Client: What is the target, and where is the site?

Consultant: It is a DUF1330 domain-containing protein from Alphaproteobacteria. The site is a largely hydrophobic helical face with neighbouring strands and loops. All structures and outcomes here are computed, and none has experimental support.

Client: The target sequence is: MAAYVIIMREESIQDQEALAEYMRRAMESPFNPKMKILAFYGASETTEGKAPDGVVIMEFPTMEDAKEWYDSPHYREARKFRHKAAPNRDIFVEGFVMPTA

The starting antibody Fv, numbered sequentially along each chain, is: VH: EVQLVESGGGLVQPGGSLRLSCAASEFTFGLPLMSWVRQAPGKGLEWVSVIYNNGNTAYADSVKGRFTISRDNSKNTLYLQMNSLRAEDTGVYYCAREFGMIPFYWGQGTLVTVSS VL: DIQMTQSPSSLSASVGDRVTITCQASQDISNKLNWYQQKPGKAPKLLIFDASLLYTGVPSRFSASGSGTDFTFTISSLQPEDIATYYCHQTRNPPRTFGQGTRLEIK

Co-folded model of the target and the binder:
């Protein structure tokens, strides 16, 4: 069952140096063939509620795959800088199986 | 540290083909987006193509049907196959890594000259 | 396609001057605008992203602001090493278009 990881940057960047370090570490991240990036801080419109500053959406084959990536040695260290740069909400969402055709 | 090195540029006649390569150092293709941007001599920057980590691609109208972007994640290499080249395709071709749709790290470029 | 128009196309200024470059989008791009510096014979370098955020290692004399359609890039005190062409770049909608560039020279 697919799993989705949603990263919502809740406020504008408060620590630009931390963001730069996160970007540098993300550039050096190991390839993960199970990760599909569906949205990567693209343009967005908020129709209800508080608008996030940016949104990332990823898809993994399973919840276990998503958690393995999120807590992998490299990403565990990198995400500290993303969290230092601005308030974030990191959300794991279980998908459902749609009948094919 | 990521290093991007483009190669495969050169002189080619109109109608000809070239394949550009962009090699990245180890541990470097975790980011989902790689792109090509070109610059004609003495002119500004023009986006050419992007590839996502899921294999989806997009192209500028000026190159659709003639250029093909691809990547080999096992080799940390990005490619641009350029067919049916025209004089207006002349320029320096840069590969770039993107973060959140932002090209933030660029290679040094490789020159493509299309001339008879 | 979103058209990005920079002003001026070229500019001469003296060391120590305040330099301002503007960029206008043909439609609302929110804060999805970046600024690049390109020195002759070199690849572009990212200076500012998402309208106002300085990239790592960029000197504090560089700043930018704006949202919607009107954006401003400023060098507070021009230095000799700032001779370059400057480009704005929108990332709101594909195709992600660049401005035509502003060539900056020292008098």
């Amino acid at each position: 069952m697919a799993a989705y990881v949603i990263i919502m940057r809740e406020e504008s960047i408060q620590d630009q140096e931390a963001l730069a370090e996160y970007m540098r570490r993300a550039m050096e991240s190991p390839f993960n063939p199970k990760m599909k990036i569906l949205a990567f801080y693209g343009a967005s419109e908020t129709t209800e509620g508080k608008a996030p500053d940016g949104v990332v959406i990823m898809e993994f084959p399973t919840m276990e795959d998503a958690k393995e990536w999120y807590d992998s040695p490299h990403y565990r260290e990198a995400r500290k800088f993303r969290h230092k740069a601005a308030p974030n909400r990191d959300i794991f969402v279980e998908g459902f199986v749609m009948p094919t055709a | 540290e990521v290093q991007l090195v483009e190669s495969g540029g050169g002189l080619v006649q109109p109608g000809g083909s070239l394949r550009l390569s962009c090699a990245a150092s180890e541990f470097t293709f975790g980011l989902p987006l790689m792109s090509w941007v070109r610059q004609a001599p003495g002119k500004g920057l023009e986006w050419v193509s992007v590839i996502y980590n899921n294999g989806n691609t997009a192209y500028a109208d000026s190159v659709k049907g003639r250029f093909t972007i691809s990547r080999d994640n096992s080799k940390n290499t990005l490619y641009l196959q350029m067919n049916s080249l025209r004089a207006e395709d002349t320029g320096v071709y840069y590969c770039a890594r993107e973060f959140g749709m932002i090209p933030f790290y660029w290679g040094q470029g490789t020159l493509v000259t299309v001339s008879s | 396609d979103i058209q990005m128009t920079q002003s001026p196309s070229s500019l001469s200024a003296s060391v120590g001057d305040r330099v301002t470059i503007t960029c206008q989008a043909s439609q609302d791009i929110s804060n999805k605008l970046n600024w690049y510096q390109q020195k002759p014979g070199k690849a572009p370098k990212l200076l500012i992203f998402d309208a106002s955020l300085l990239y790592t290692g960029v000197p504090s004399r560089f700043s930018a602001s704006g949202s919607g359609t009107d954006f401003t890039f400023t060098i507070s005190s021009l230095q000799p090493e700032d001779i370059a062409t400057y480009y704005c770049h929108q990332t709101r909608n594909p195709p992600r278009t660049f401005g035509q560039g502003t060539r900056l020279e020292i008098k």

Round one puts glutamine in place of VH Phe29, which grazes target Ser29 and Phe31, and proline in place of VH Gly30, whose backbone hydrogen-bonds to that serine. Would you expect this to destabilise the complex?

Consultant: Yes, it is likely destabilised, and no reliable pose emerges. Proline lacks a backbone NH and restricts the loop, which may matter, though the glutamine could contribute.

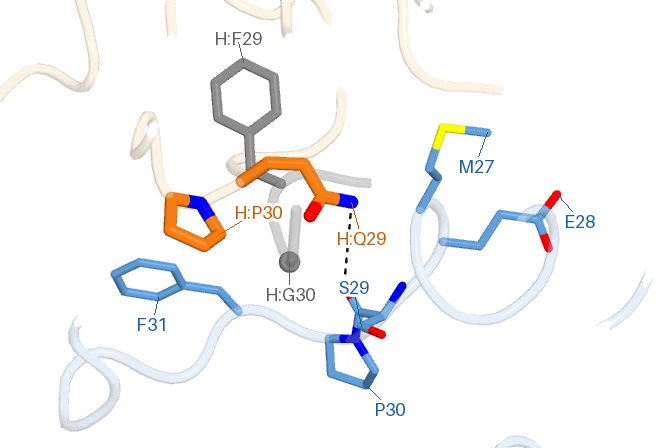
Glutamine in place of VH Phe29 and proline in place of VH Gly30 near target Ser29 and Phe31, with old side chains gray, new ones orange and target residues blue. In every panel, a dashed line is a polar contact in that particular model; the text goes by what most predictions agree on, which may be fewer bonds.

Client: Round two puts leucine in place of VH Phe99, which contacts target Tyr22, Met23, Ala26, Phe40 and Tyr41, and isoleucine in place of VL Leu53, which contacts target Ile13 and Gln16. Does it gain or lose affinity?

Consultant: It gains predicted affinity and becomes the current lead. Leu99 meets target Met23, Met27 and Phe40, while Ile53 meets Gln16 and Leu19. The pose shifts: VH Tyr105 gains a hydrogen bond to target Glu28, and VL Phe49 reaches Ala20 and Met23, although VL Leu54 loses its bond to Gln16 and some peripheral packing goes. The pair may seat the helix better, but I cannot divide the credit.

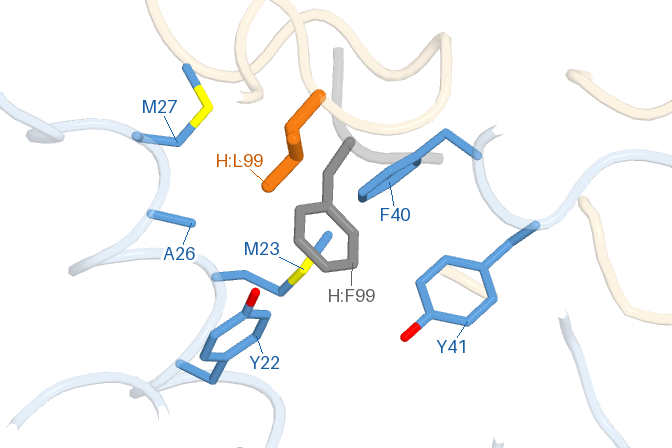
Leucine in place of VH Phe99, with target Met23, Met27 and Phe40.

Client: Round three puts lysine in place of VH Arg97, which lies against target Met27 and hydrogen-bonds to its backbone, and glutamate in place of VL Thr56, which touches target Arg24. Is binding gained or reduced?

Consultant: Predicted binding is sharply reduced, with no dependable pose. Lysine keeps the charge but may not reproduce arginine's hydrogen-bonding geometry. Glutamate near Arg24 looks complementary, yet the pair shows no benefit.

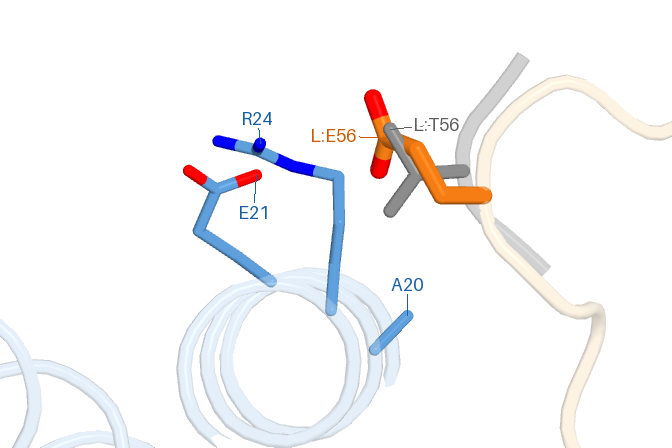
Glutamate in place of VL Thr56, with target Ala20, Glu21 and Arg24.

Client: Round four puts methionine in place of VH Phe29, now against target Phe31, and tryptophan in place of VH Leu99, against Met23, Met27 and Phe40. How would the interaction change?

Consultant: It is predicted to weaken. Met29 adds target Pro30 and Trp99 adds Tyr22 and Ala26, but VH Phe104 loses Met23, and VH Tyr105 loses Met27 and Glu28. The bulky ring may gain its contacts at its neighbours' expense.

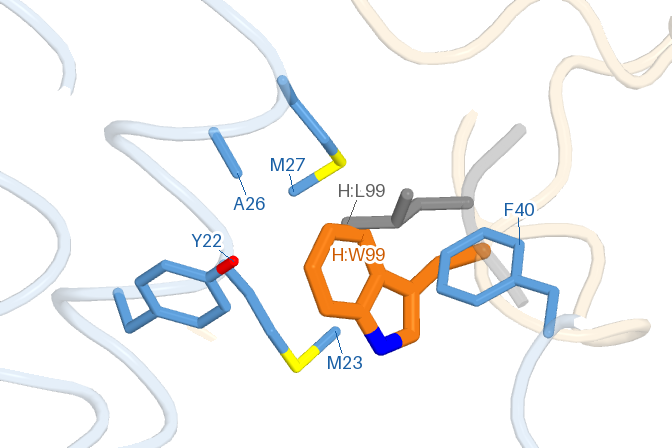
Tryptophan in place of VH Leu99, with target Tyr22, Met23, Ala26, Met27 and Phe40.

Client: Round five puts valine in place of VH Gly100, which brushes target Phe40, and tyrosine in place of VL Phe49, which covers target Leu19, Ala20 and Met23. Would that destabilise the complex?

Consultant: Yes, severely in the prediction, leaving no credible pose. Valine may strain the loop, or the added hydroxyl may suit the nonpolar patch poorly.

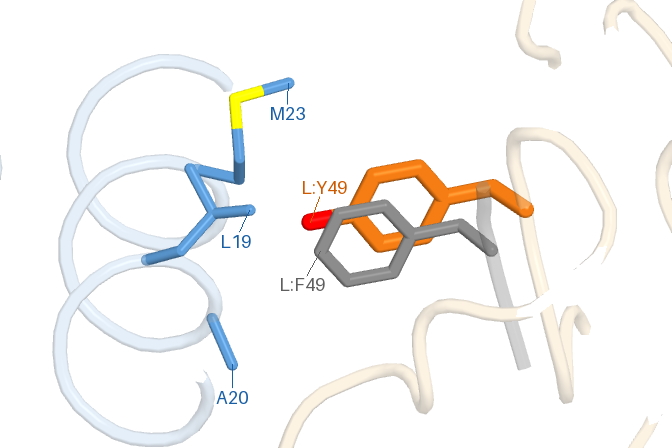
Tyrosine in place of VL Phe49, with target Leu19, Ala20 and Met23.

Client: Round six puts histidine in place of VL Phe49 and leucine in place of VH Tyr105, which touches target Met27 and hydrogen-bonds to Glu28. Does affinity rise or fall?

Consultant: Expected affinity falls steeply, and the placement is uncertain. Leucine cannot make that hydrogen bond, and histidine brings polarity to a hydrophobic surface; either could be responsible.

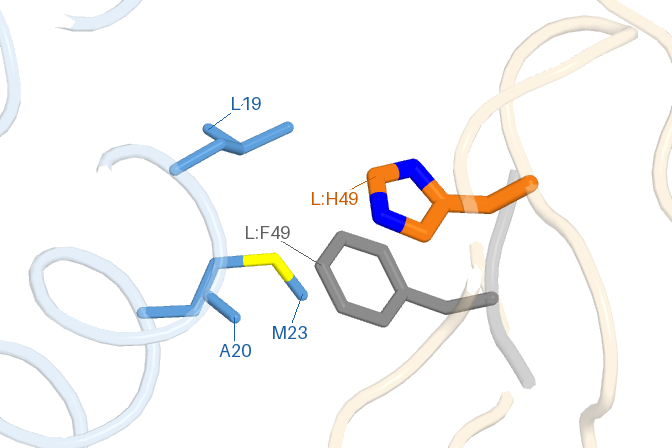
Histidine in place of VL Phe49, with target Leu19, Ala20 and Met23.

Client: Round seven puts methionine in place of VH Phe27, which has no consistent target contact, and tyrosine in place of VL Leu54, which skims target Ala20. Is binding gained or reduced?

Consultant: Reduced, in the model. Met27 of VH makes no lasting contact either, and Tyr54 only brushes target Gln16 and Ala20. The contacts don't explain the decline.

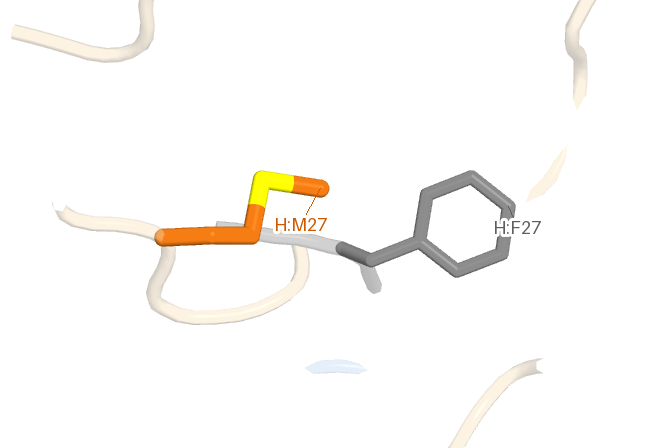
Methionine in place of VH Phe27, with the old binder laid onto the new pose and no target residue close enough to draw.

Client: Round eight puts tyrosine in place of VL Phe49 and alanine in place of VL Thr56, the neighbour of target Arg24. How would that change the interaction?

Consultant: It would likely weaken it greatly, and no convincing pose appears. Alanine offers Arg24 less surface, but the tyrosine, shared with round five, is also suspect.

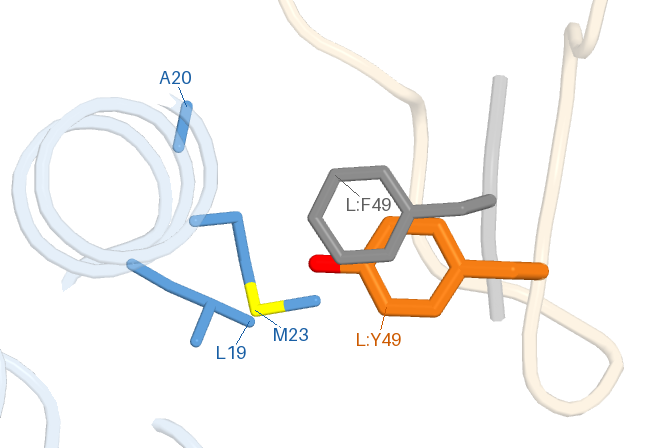
Tyrosine in place of VL Phe49, beside target Leu19, Ala20 and Met23.

Client: Round nine pairs tyrosine in place of VL Phe49 with threonine in place of VH Phe27, which has no regular hold on the target. Would you expect destabilisation?

Consultant: Yes, a large one, again without a reliable pose. The tyrosine has now fared badly with three different partners, suggesting its hydroxyl is unwelcome, though it is never tested alone.

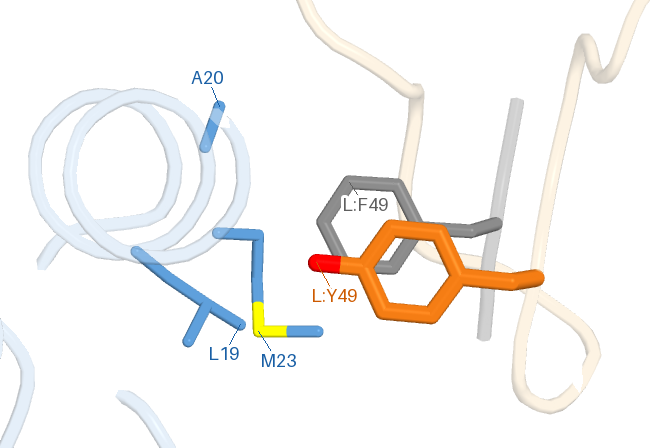
Target Leu19, Ala20 and Met23 around tyrosine in place of VL Phe49.

Client: Round ten puts aspartate in place of VH Phe104, which contacts target Met23 and Met27, and aspartate in place of VL Tyr55, which rests on target Arg24. Does it gain or lose affinity?

Consultant: It loses much of its predicted affinity and has no trustworthy pose. Removing two rings and putting charge beside the methionines probably costs more than any attraction to Arg24 repays.

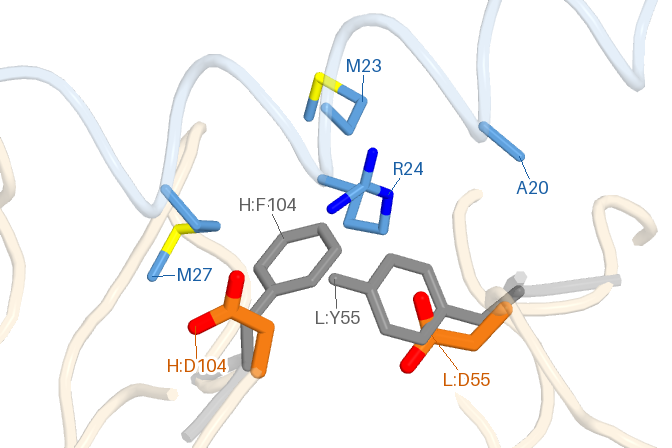
Aspartate in place of VH Phe104 and VL Tyr55, laid onto the earlier pose, with target Met23, Arg24 and Met27.

Client: Round eleven puts serine in place of VH Thr28, which touches target Phe31 and hydrogen-bonds to the Pro30 backbone, and serine in place of VL Phe49. Is binding gained or reduced?

Consultant: Computed binding is greatly reduced, and the docking is unresolved. Serine retains threonine's hydroxyl, so I suspect the lost ring over target Leu19, Ala20 and Met23 more.

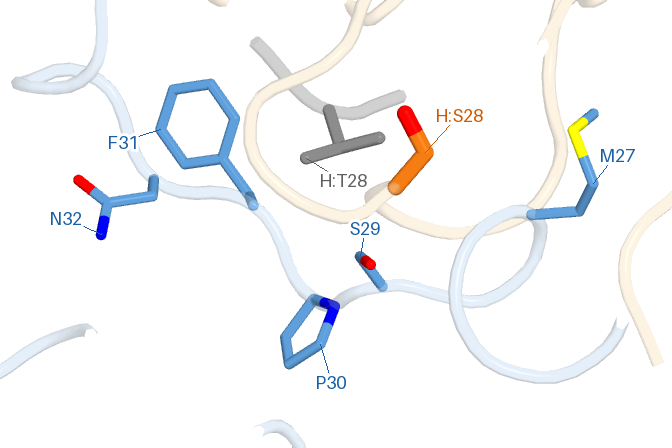
Serine in place of VH Thr28, laid onto the earlier pose, with target Pro30 and Phe31.

Client: Round twelve puts phenylalanine in place of VH Pro32, which touches target Met27, and serine in place of VL Ile53, which touches Gln16 and Leu19. How would the interaction change?

Consultant: The prediction is much weaker, with no settled pose. Phenylalanine may crowd Met27, while serine probably leaves Leu19 poorly covered.

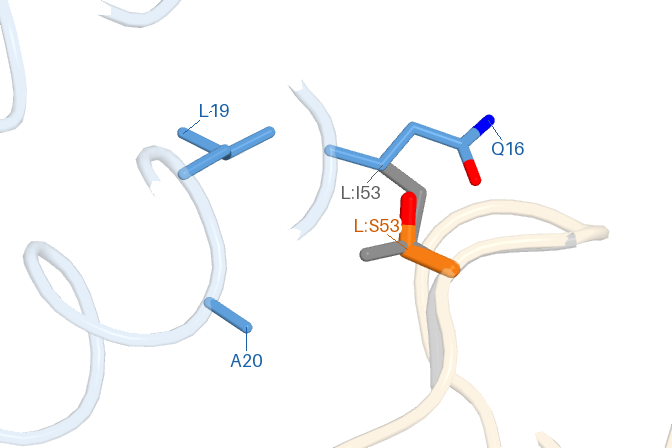
Serine in place of VL Ile53, laid onto the earlier pose, with target Gln16, Leu19 and Ala20.

Client: Round thirteen puts asparagine in place of VH Gly100, just touching target Phe40, and valine in place of VL Ile53. Would this destabilise the complex?

Consultant: Yes, it is likely heavily destabilised, and no pose is dependable. Valine is only one carbon shorter than isoleucine, so the loop may need glycine's flexibility, although lost reach toward target Leu19 could matter too.

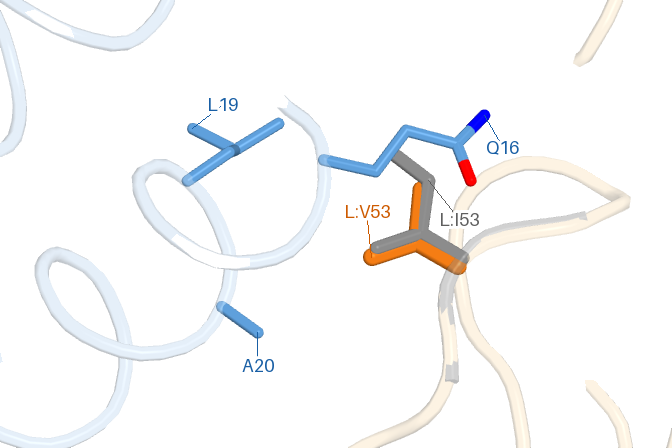
Valine in place of VL Ile53, laid onto the earlier pose, with target Gln16, Leu19 and Ala20.

Client: Round fourteen puts valine in place of VH Tyr105, the partner of target Met27 and Glu28, and leucine in place of VL Lys32, which grazes target Tyr41. Does affinity rise or fall?

Consultant: Predicted affinity drops sharply. Val105 scarcely reaches Met27 and cannot bond to Glu28, and Leu32 finds no stable contact. VH Leu31 picks up target Met35, apparently too little to compensate.

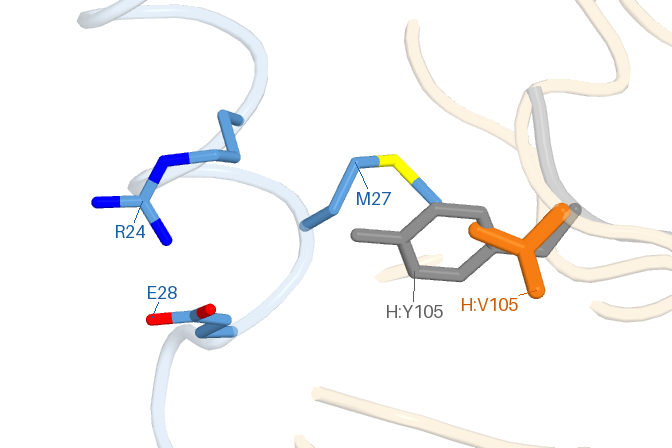
Valine in place of VH Tyr105, with target Arg24, Met27 and Glu28.

Client: Round fifteen puts threonine in place of VL Ser52, which hydrogen-bonds to target Gln16, and tryptophan in place of VL Tyr55, which lies against Arg24. Is binding gained or reduced?

Consultant: Predicted binding is gained, and this becomes the current lead. Thr52 keeps the hydrogen bond, Trp55 spans target Ala20, Met23 and Arg24, and VL Thr56 adds Ala20. The larger ring plausibly covers more helix, though threonine may contribute.

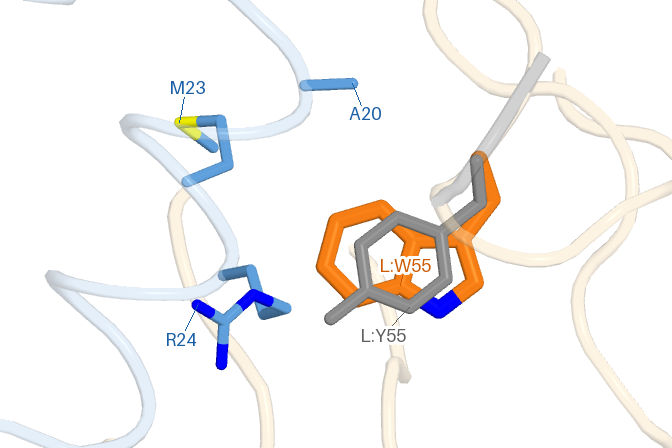
Tryptophan in place of VL Tyr55, with target Ala20, Met23 and Arg24.

Client: Which design is best overall?

Consultant: That one, carrying VH Leu99 and VL Thr52, Ile53 and Trp55. It is predicted to be far better than the start, with moderate confidence in its interface. Its sequence is: VH: EVQLVESGGGLVQPGGSLRLSCAASEFTFGLPLMSWVRQAPGKGLEWVSVIYNNGNTAYADSVKGRFTISRDNSKNTLYLQMNSLRAEDTGVYYCARELGMIPFYWGQGTLVTVSS VL: DIQMTQSPSSLSASVGDRVTITCQASQDISNKLNWYQQKPGKAPKLLIFDATILWTGVPSRFSASGSGTDFTFTISSLQPEDIATYYCHQTRNPPRTFGQGTRLEIK

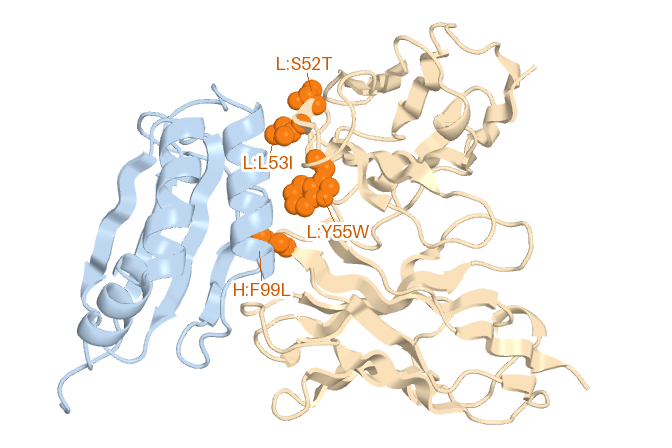
The final complex, with the target pale blue, the binder pale orange and side chains that differ from the start as orange spheres.

Client: What does this target want from a binder?

Consultant: The predictions favor hydrophobic cover along its helix. Target Met23 and Met27 take leucine at VH 99 and aromatics at VH 104 and 105, while the stretch from Leu19 to Arg24 takes VL Phe49, Ile53, Trp55 and Thr56. Hydrogen bonds secure the edges: VH Arg97 to the target's Met27 backbone, VL Lys32 to its Tyr41 backbone, and VL Thr52 to Gln16.

They disfavor polar replacements for VL Phe49, smaller residues at VL 53 or VH 105, tryptophan at VH 99, acids at VH 104 or VL 55 and 56, and replacing VH Gly30 or Gly100. Every substitution comes paired with another, so each individual preference remains an inference.